A patch of protein surface that mixes aromatic rings with charged side chains poses an awkward chemical problem: a binder has to cover the greasy parts without stranding the charges away from water. Our target, cysteine dioxygenase type I from Actinomycetes, offers such a patch, and the starting design is a 77-residue minibinder with three helices. Every structure and binding effect here is a prediction model's educated guess, not a measurement.

Target: MTAIGRLPAPHHPSVLPSEPLNPIQLVEFTRFLADEVRSGMYPFQYDAETRWHQRLYRDQRVDVWLISWMPTQGTQLHDHGGSSGSFTVISGQLSEAVYTRTGRGAGGLRERTHQAGRSVGFDGNYVHDVRNTSDKPAVSIHAYSSPLTTMNFYDVEDGAMVRLATLDTEDPEPDFTA

Starting binder: QLTAIEAAIAVLRALGNSGFGYLIDDDDEESLEAALAILANLIEYYESSGDEDDDEIIRILKRFYNFYDRRLRRKRR

Folding the sequences together gives this model.
């Protein structure tokens, strides 16, 4: 039993195997990961044609993606197939539209702008759309628990969500055309 | 060998299992102090073992400690 080549220490008694992370843990996770990206630990680039994205890590519990956003690049209104998630803005800013049923009566989209350093966490019921509406590039780090397997896409008509498609995908940036 | 991400997952689970309530966008001073106390105990535990295989988990524990310490200092200001 040498210090080199030794297997990882046994789990701390308070650590349990394999449970998914909850939204609160995911927020802390992406805040930590954002610091790692800012320190230069994970390189990234921009792509003018489509959102550049790279998986940094995946196991049975979590799925971690680094995504860049040139101006105008964004998603469509979607959920994550029941997965909880988080993202933290590393640089630039991102606009987010979130479907809520509790705001001003019937459901609708509520818009938010997130500067660098801002984190968002969500459970499996969250439906949102994210886009770079600024004139400068943005970068964000995203984590999902459990890993992505399905995404549902929506439109909003008269305050109600209308499902447009369901895609079986492990990629957070699938091509979808209505 | 634990990667930085695996170590971070382990730290987050240790904090959750110890009854620490994570905050969403708001910091509660008592919760931040509890997290710092748990992290300090874990750092002492791993450092006292002298096991080189624990260098990465110790590094990540200290990163979390500094992260929560900065938030606590901001809250108290």
């Amino acid at each position: 039993m040498t210090a080199i080549g030794r297997l990882p220490a046994p789990h701390h008694p308070s650590v349990l195997p394999s449970e998914p992370l909850n939204p609160i843990q995911l927020v802390e996770f992406t805040r930590f990961l954002a610091d790692e990206v800012r320190s230069g630990m994970y390189p990234f680039q921009y792509d003018a044609e489509t959102r550049w994205h790279q998986r940094l890590y995946r196991d049975q519990r979590v799925d971690v993606w680094l995504i860049s956003w040139m101006p105008t690049q964004g998603t469509q209104l979607h959920d994550h197939g029941g997965s909880s998630g988080s993202f933290t803005v590393i640089s630039g800013q991102l606009s987010e539209a979130v479907y809520t049923r509790t705001g001003r009566g019937a459901g609708g989209l509520r818009e938010r702008t997130h500067q660098a350093g801002r984190s968002v966490g969500f459970d499996g019921n969250y439906v949102h759309d994210v886009r770079n509406t600024s004139d400068k590039p943005a970068v964000s780090i995203h984590a999902y628990s459990s890993p992505l397997t399905t995404m549902n896409f929506y439109d909003v008509e008269d305050g109600a969500m209308v499902r447009l498609a369901t895609l079986d995908t492990e990629d957070p940036e699938p091509d979808f055309t209505a | 060998q634990l990667t930085a991400i695996e170590a971070a997952i382990a730290v987050l689970r240790a904090l959750g299992n110890s009854g620490f309530g994570y905050l969403i966008d708001d910091d509660d001073e008592e919760s931040l102090e509890a997290a710092l106390a748990i992290l300090a105990n874990l750092i002492e535990y791993y450092e006292s073992s002298g096991d080189e295989d624990d260098d990465e988990i110790i590094r990540i524990l200290k990163r979390f400690y500094n992260f929560y310490d900065r938030r606590l200092r901001r809250k108290r200001r």

Each step makes replacements in the best binder so far, the current lead. Residues belong to the binder unless assigned to the target.

Step 1 pairs E6L with R71W. E6 in helix 1 rests on target Y57, while R71 in helix 3 forms a salt bridge with target E28. Our model suggests that the pair hinders recognition of the target. No reliable pose emerges; losing the salt bridge may matter, but neither replacement is isolated.

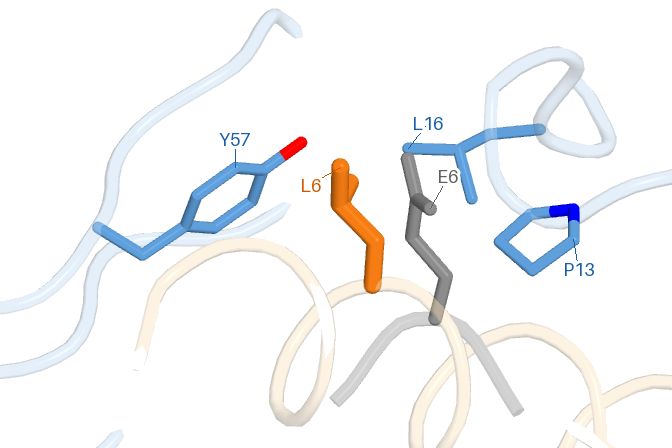
E6L beside target P13, L16 and Y57, with the old side chain gray, the new one orange and target residues blue. These views use one predicted model apiece and draw its polar contacts as dashes; the discussion ignores those that don't recur across predictions.

Step 2 tries R13Y in helix 1. R13 touches target E19 and L21, hydrogen-bonds to that glutamate's backbone, and sits near target R61. The variant looks like a better binder in the model and becomes the lead. The pose shifts, and Y13 keeps the hydrogen bond while contacting target L16, P17, L21 and R61. A neutral ring probably relieves charge repulsion and suits these largely nonpolar neighbors.

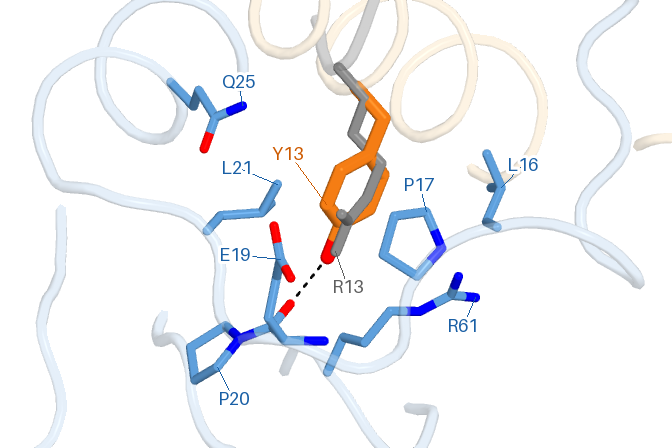
R13Y among target L16, P17, E19, L21 and R61.

Step 3 combines E6L, Y45W, R63F and F64V. E6 touches target Y57, Y45 has no steady partner, and R63 and F64 lean on target F32, with R63 also pairing with target E36. Our calculations indicate that the set strongly disfavors complex formation. There is no trustworthy pose, though a lost salt bridge and less cover for target F32 are plausible causes.

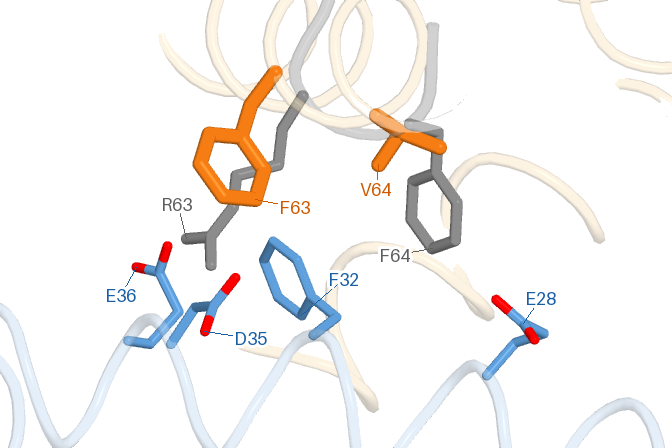
R63F and F64V, laid onto the earlier pose, near target F32 and E36.

Step 4 tries I24V, L42I and I60L. Loop residue I24 grazes target I24, E28 and R31, L42 grazes target P8 and A9, and I60 meets target F32. If these are introduced, binding is predicted to weaken. I42 reaches target P10, but L60 leaves target F32 and Y22 loses target I24 and Q25, so side-chain shape seems to matter even among similarly greasy residues.

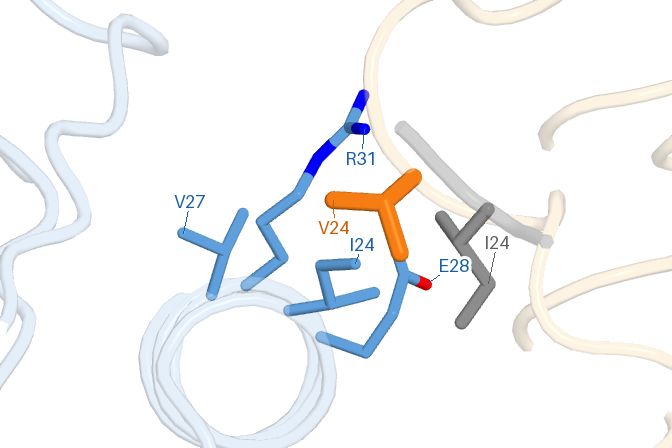
Binder I24V beside target I24, V27, E28 and R31.

Step 5 makes I60V alone, at that helix 3 contact with target F32. Introduced into the current lead, it produces a predicted gain in binding and is kept. V60 still meets the ring, while Y22 loses target Q25. The smaller branched side chain may fit more easily, but the contacts do not explain the gain.

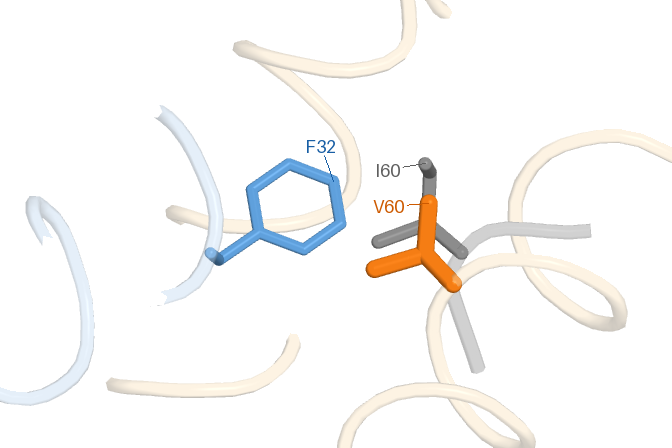
I60V beside target F32.

Step 6 brings Y46R, R59P and R71Q. Y46 rests on target A9, while R59 and R71 form salt bridges with target E36 and E28. Our model suggests that the trio severely hinders recognition. R46 keeps its contact and R70 pairs with target D35, but both original bridges vanish. Those losses, and a proline likely to distort helix 3, could each contribute.

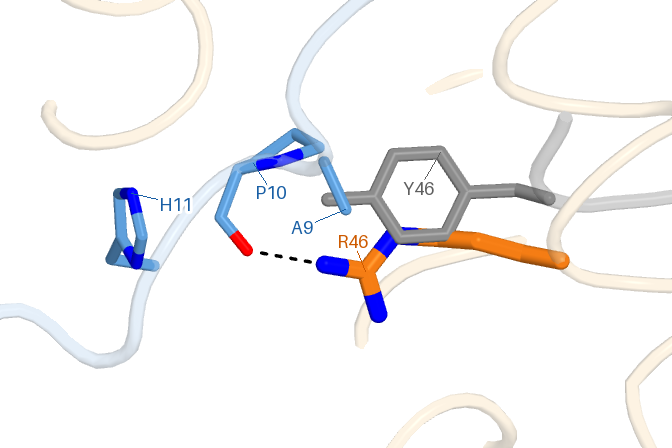
Y46R near target A9, P10 and H11.

Step 7 tests L23V and Y68T. Loop residue L23 brushes target I24, and Y68 in helix 3 lies against target E28. This variant looks like a far worse binder in the model. V23 brushes the same spot, whereas T68 has no steady contact, hinting that threonine is too short.

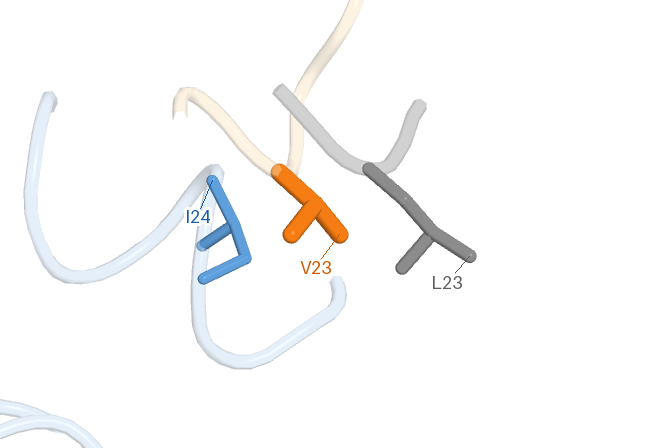
L23V near target I24, with the old binder laid onto the new pose.

Step 8 combines A8G, I24L and I57R. A8 nestles against target F29 and F32, while I24 and I57 skim target I24 and P10. Our calculations indicate that the combination heavily disfavors the complex. The pose moves, L24 and R57 make only glancing contacts, and G8 scarcely reaches target F29. Glycine may both leave a gap and loosen helix 1.

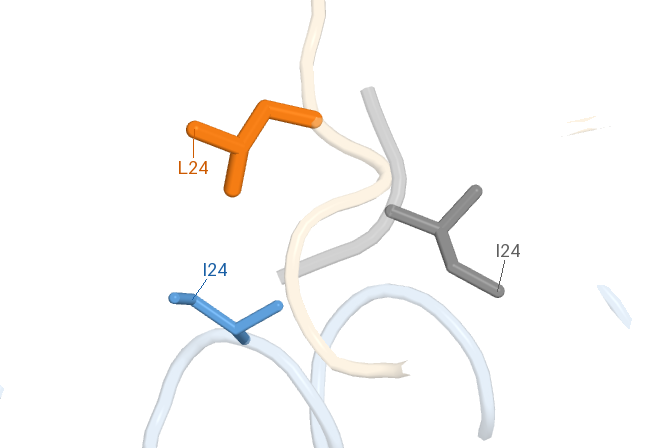
Binder I24L near target I24, with the old binder laid onto the new pose.

Step 9 tries A10V in helix 1 and I57L in helix 3. Both old residues graze target P10, and A10 also grazes target L16. If both are introduced, binding is expected to improve, so they carry forward. V10 only brushes target L16 and L57 has no steady partner, leaving the gain unexplained.

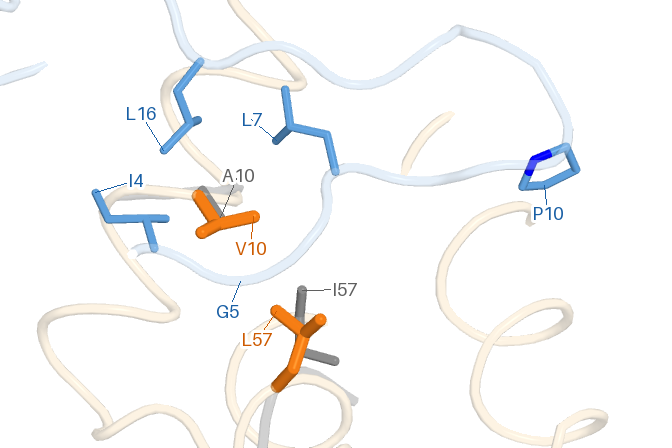
A10V and I57L with target L7, P10 and L16.

Step 10 makes E6G, removing a side chain that rests on target Y57. Introduced into the current lead, it produces essentially no net change in predicted binding and is not kept. G6 hardly reaches that ring, but in a shifted pose helix 2 gains contacts with target L7, P10 and H11, perhaps offsetting the losses.

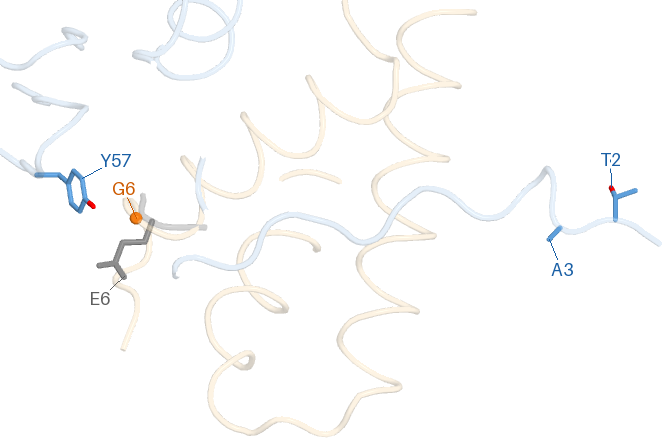
E6G with target T2, A3 and Y57.

Step 11 combines G21Q, Y22P and R59A. Loop residues G21 and Y22 skim the surface around target N22 and I24, and R59 pairs with target E36. Our model suggests that the set enhances recognition, making it the lead. Q21 and A59 lack steady partners, but in a shifted pose P22 settles against target I24 and E28. A stiffer, closer loop may outweigh the lost salt bridge, though no replacement is isolated.

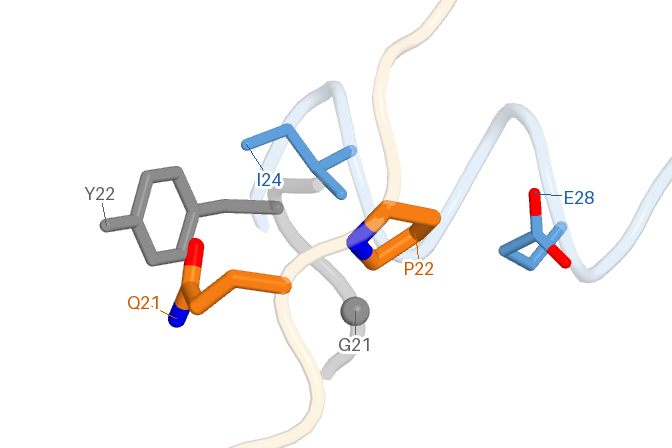
Y22P and G21Q near target I24 and E28, with the old binder laid onto the new pose.

Step 12 restores starting residues with V10A, Y13R, P22Y and L57I. V10 touches target L16; Y13, target P17, E19 and L21; P22, target I24 and E28; and L57, target P13. The modelled variant looks like a much worse binder. R13 again faces the positive target R61, Y22 misses target E28, and I57 loses target P13, which A10 picks up. Repulsion and poorer packing probably add up.

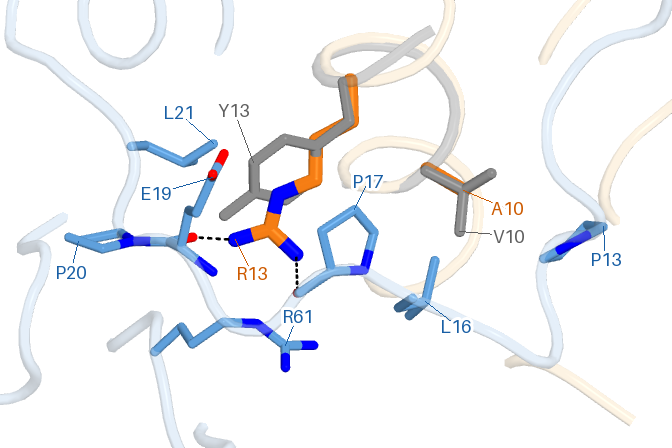
Y13R and V10A among target P13, L16, E19 and R61.

Step 13 tries I5E, F20Y, Y45N and Y46D. I5 sits among target F29, Y42, L56 and Y57, F20 touches target E28, and both helix 2 tyrosines touch target P10. Our calculations indicate that these strongly disfavor complex formation. In a shifted pose, E5 and Y20 hydrogen-bond to target Y42 and E28, and D46 pairs with target R6. These polar links may not repay the cost of putting a charge in a hydrophobic pocket.

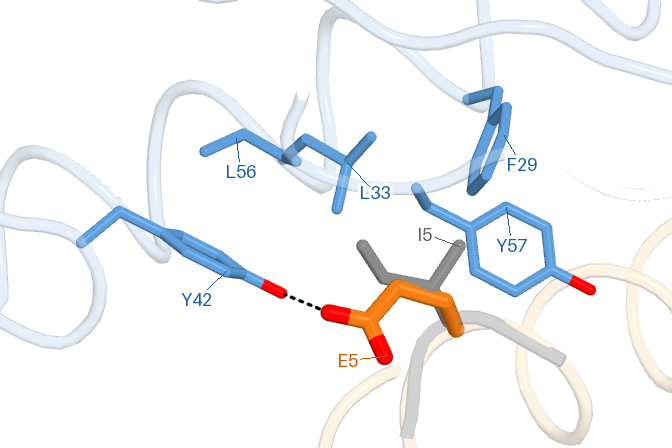
I5E among target F29, L33, Y42, L56 and Y57.

Step 14 tests Y13W, N17Y and D27N. Y13 engages target P17, E19 and L21, N17 grazes target H11, and D27 forms a salt bridge with target R31. If these are introduced, predicted binding stays about the same, so the lead stands. W13 retains only target P17 and the bridge disappears, but Y17 reaches target P8 and the binder's loop backbone hydrogen-bonds to target R31, possibly compensating.

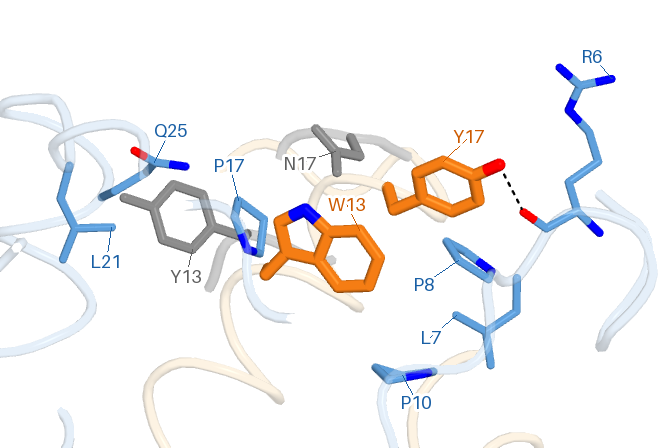
Y13W and N17Y with target P8, P17 and L21.

Step 15 combines L12W, N17H, F64V and F67E. L12 touches target E28 and F29, N17 skims target H11, and both phenylalanines meet target F32, with F67 also covering target R31 and D35. Introduced into the current lead, they produce a large predicted loss in binding. The pose shifts; W12 keeps its partners, but V64 and E67 have none. Stripping these rings from helix 3 is a likely cause.

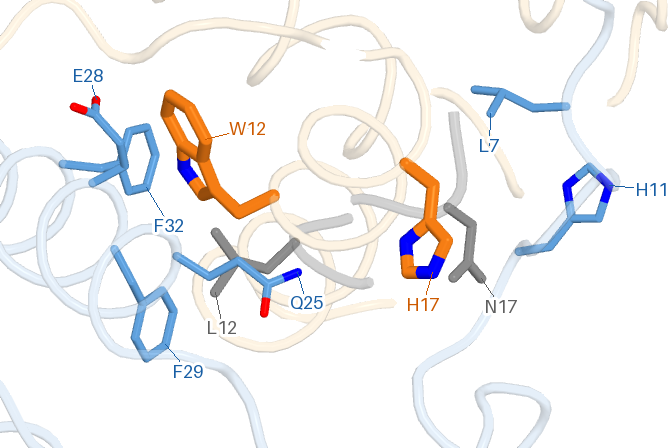
L12W and N17H with target L7, H11, E28 and F29.

Step 16 pairs L12W with I38L. L12 lies on target E28 and F29, and I38 in helix 2 on target L7. Our model suggests that recognition is about unchanged, and the lead stays. W12 spreads across target L21, Q25, L26, F29 and V62, but the pose moves and I5, A8 and I9 each lose a contact, apparently an even trade. Tryptophan alone therefore seems unlikely to explain step 15.

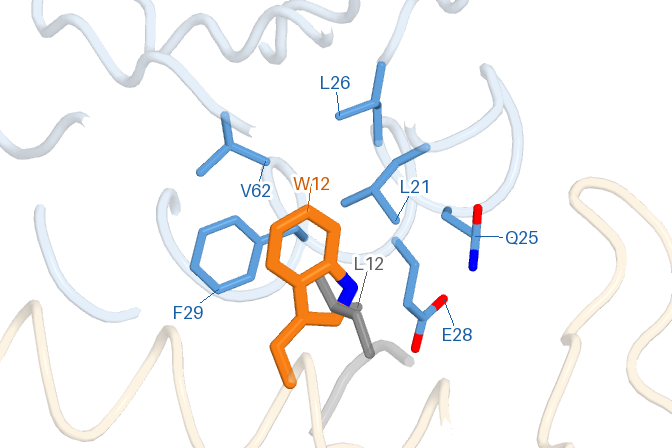
L12W among target L21, Q25, L26, F29 and V62.

Step 17 makes L12I, G16S, L61M and K75A. Only L12 has steady partners, target E28 and F29. The variant looks like a better binder in the model and takes the lead. I12 adds target Q25, S16 hydrogen-bonds to that same glutamine, and V60 regains target F32, lost in step 11. M61 and A75 make no steady contact, so helix 1 is the likelier source of the gain, though the credit cannot be divided.

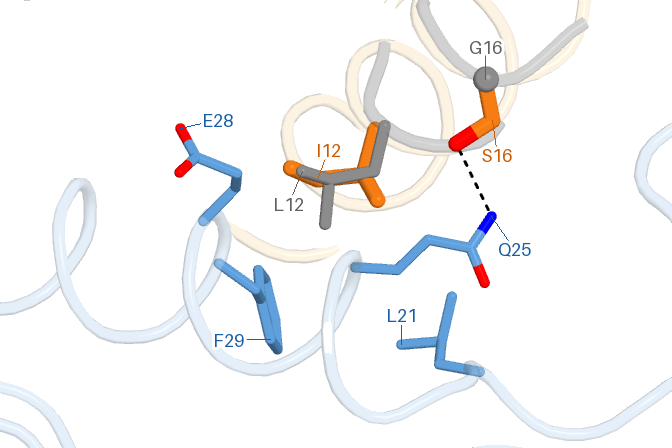
L12I and G16S with target L21, Q25, E28 and F29.

That lead is the best design overall, predicted to bind far better than the start, with a confidently modelled interface. It carries A10V, L12I, R13Y, G16S, G21Q, Y22P, I57L, R59A, I60V, L61M and K75A.

Final binder: QLTAIEAAIVVIYALSNSGFQPLIDDDDEESLEAALAILANLIEYYESSGDEDDDELIAVMKRFYNFYDRRLRRARR

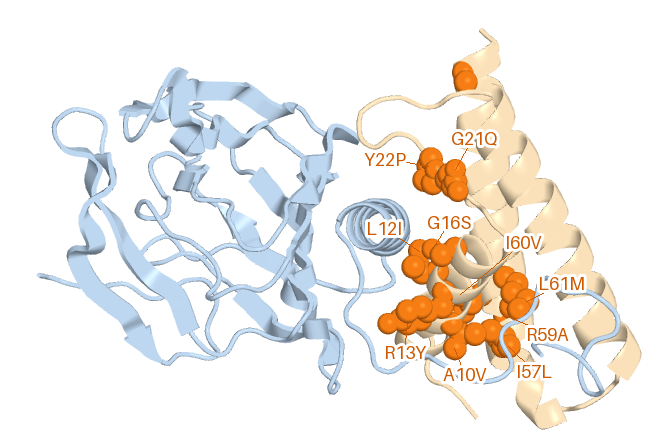
The final complex, with the target pale blue, the binder pale orange and side chains that differ from the start as orange spheres.

For this target, the predictions favor a nonpolar face on helix 1, with I5, A8, I9 and I12 around target F29. They favor a neutral aromatic at position 13, near target R61, and possibly a small hydrogen-bonding residue at 16 and proline at 22. On helix 3, they favor compact V60 and aromatic F64 and F67 over target F32, bordered by R63, R70, Y68 and R71 facing the target's acidic E36, D35 and E28.

The choices to avoid, mostly inferred from grouped replacements, are a charge at 5, arginine at 13, glycine at 8, proline within helix 3, loss of R71, and small side chains in place of the rings at 64, 67 and 68.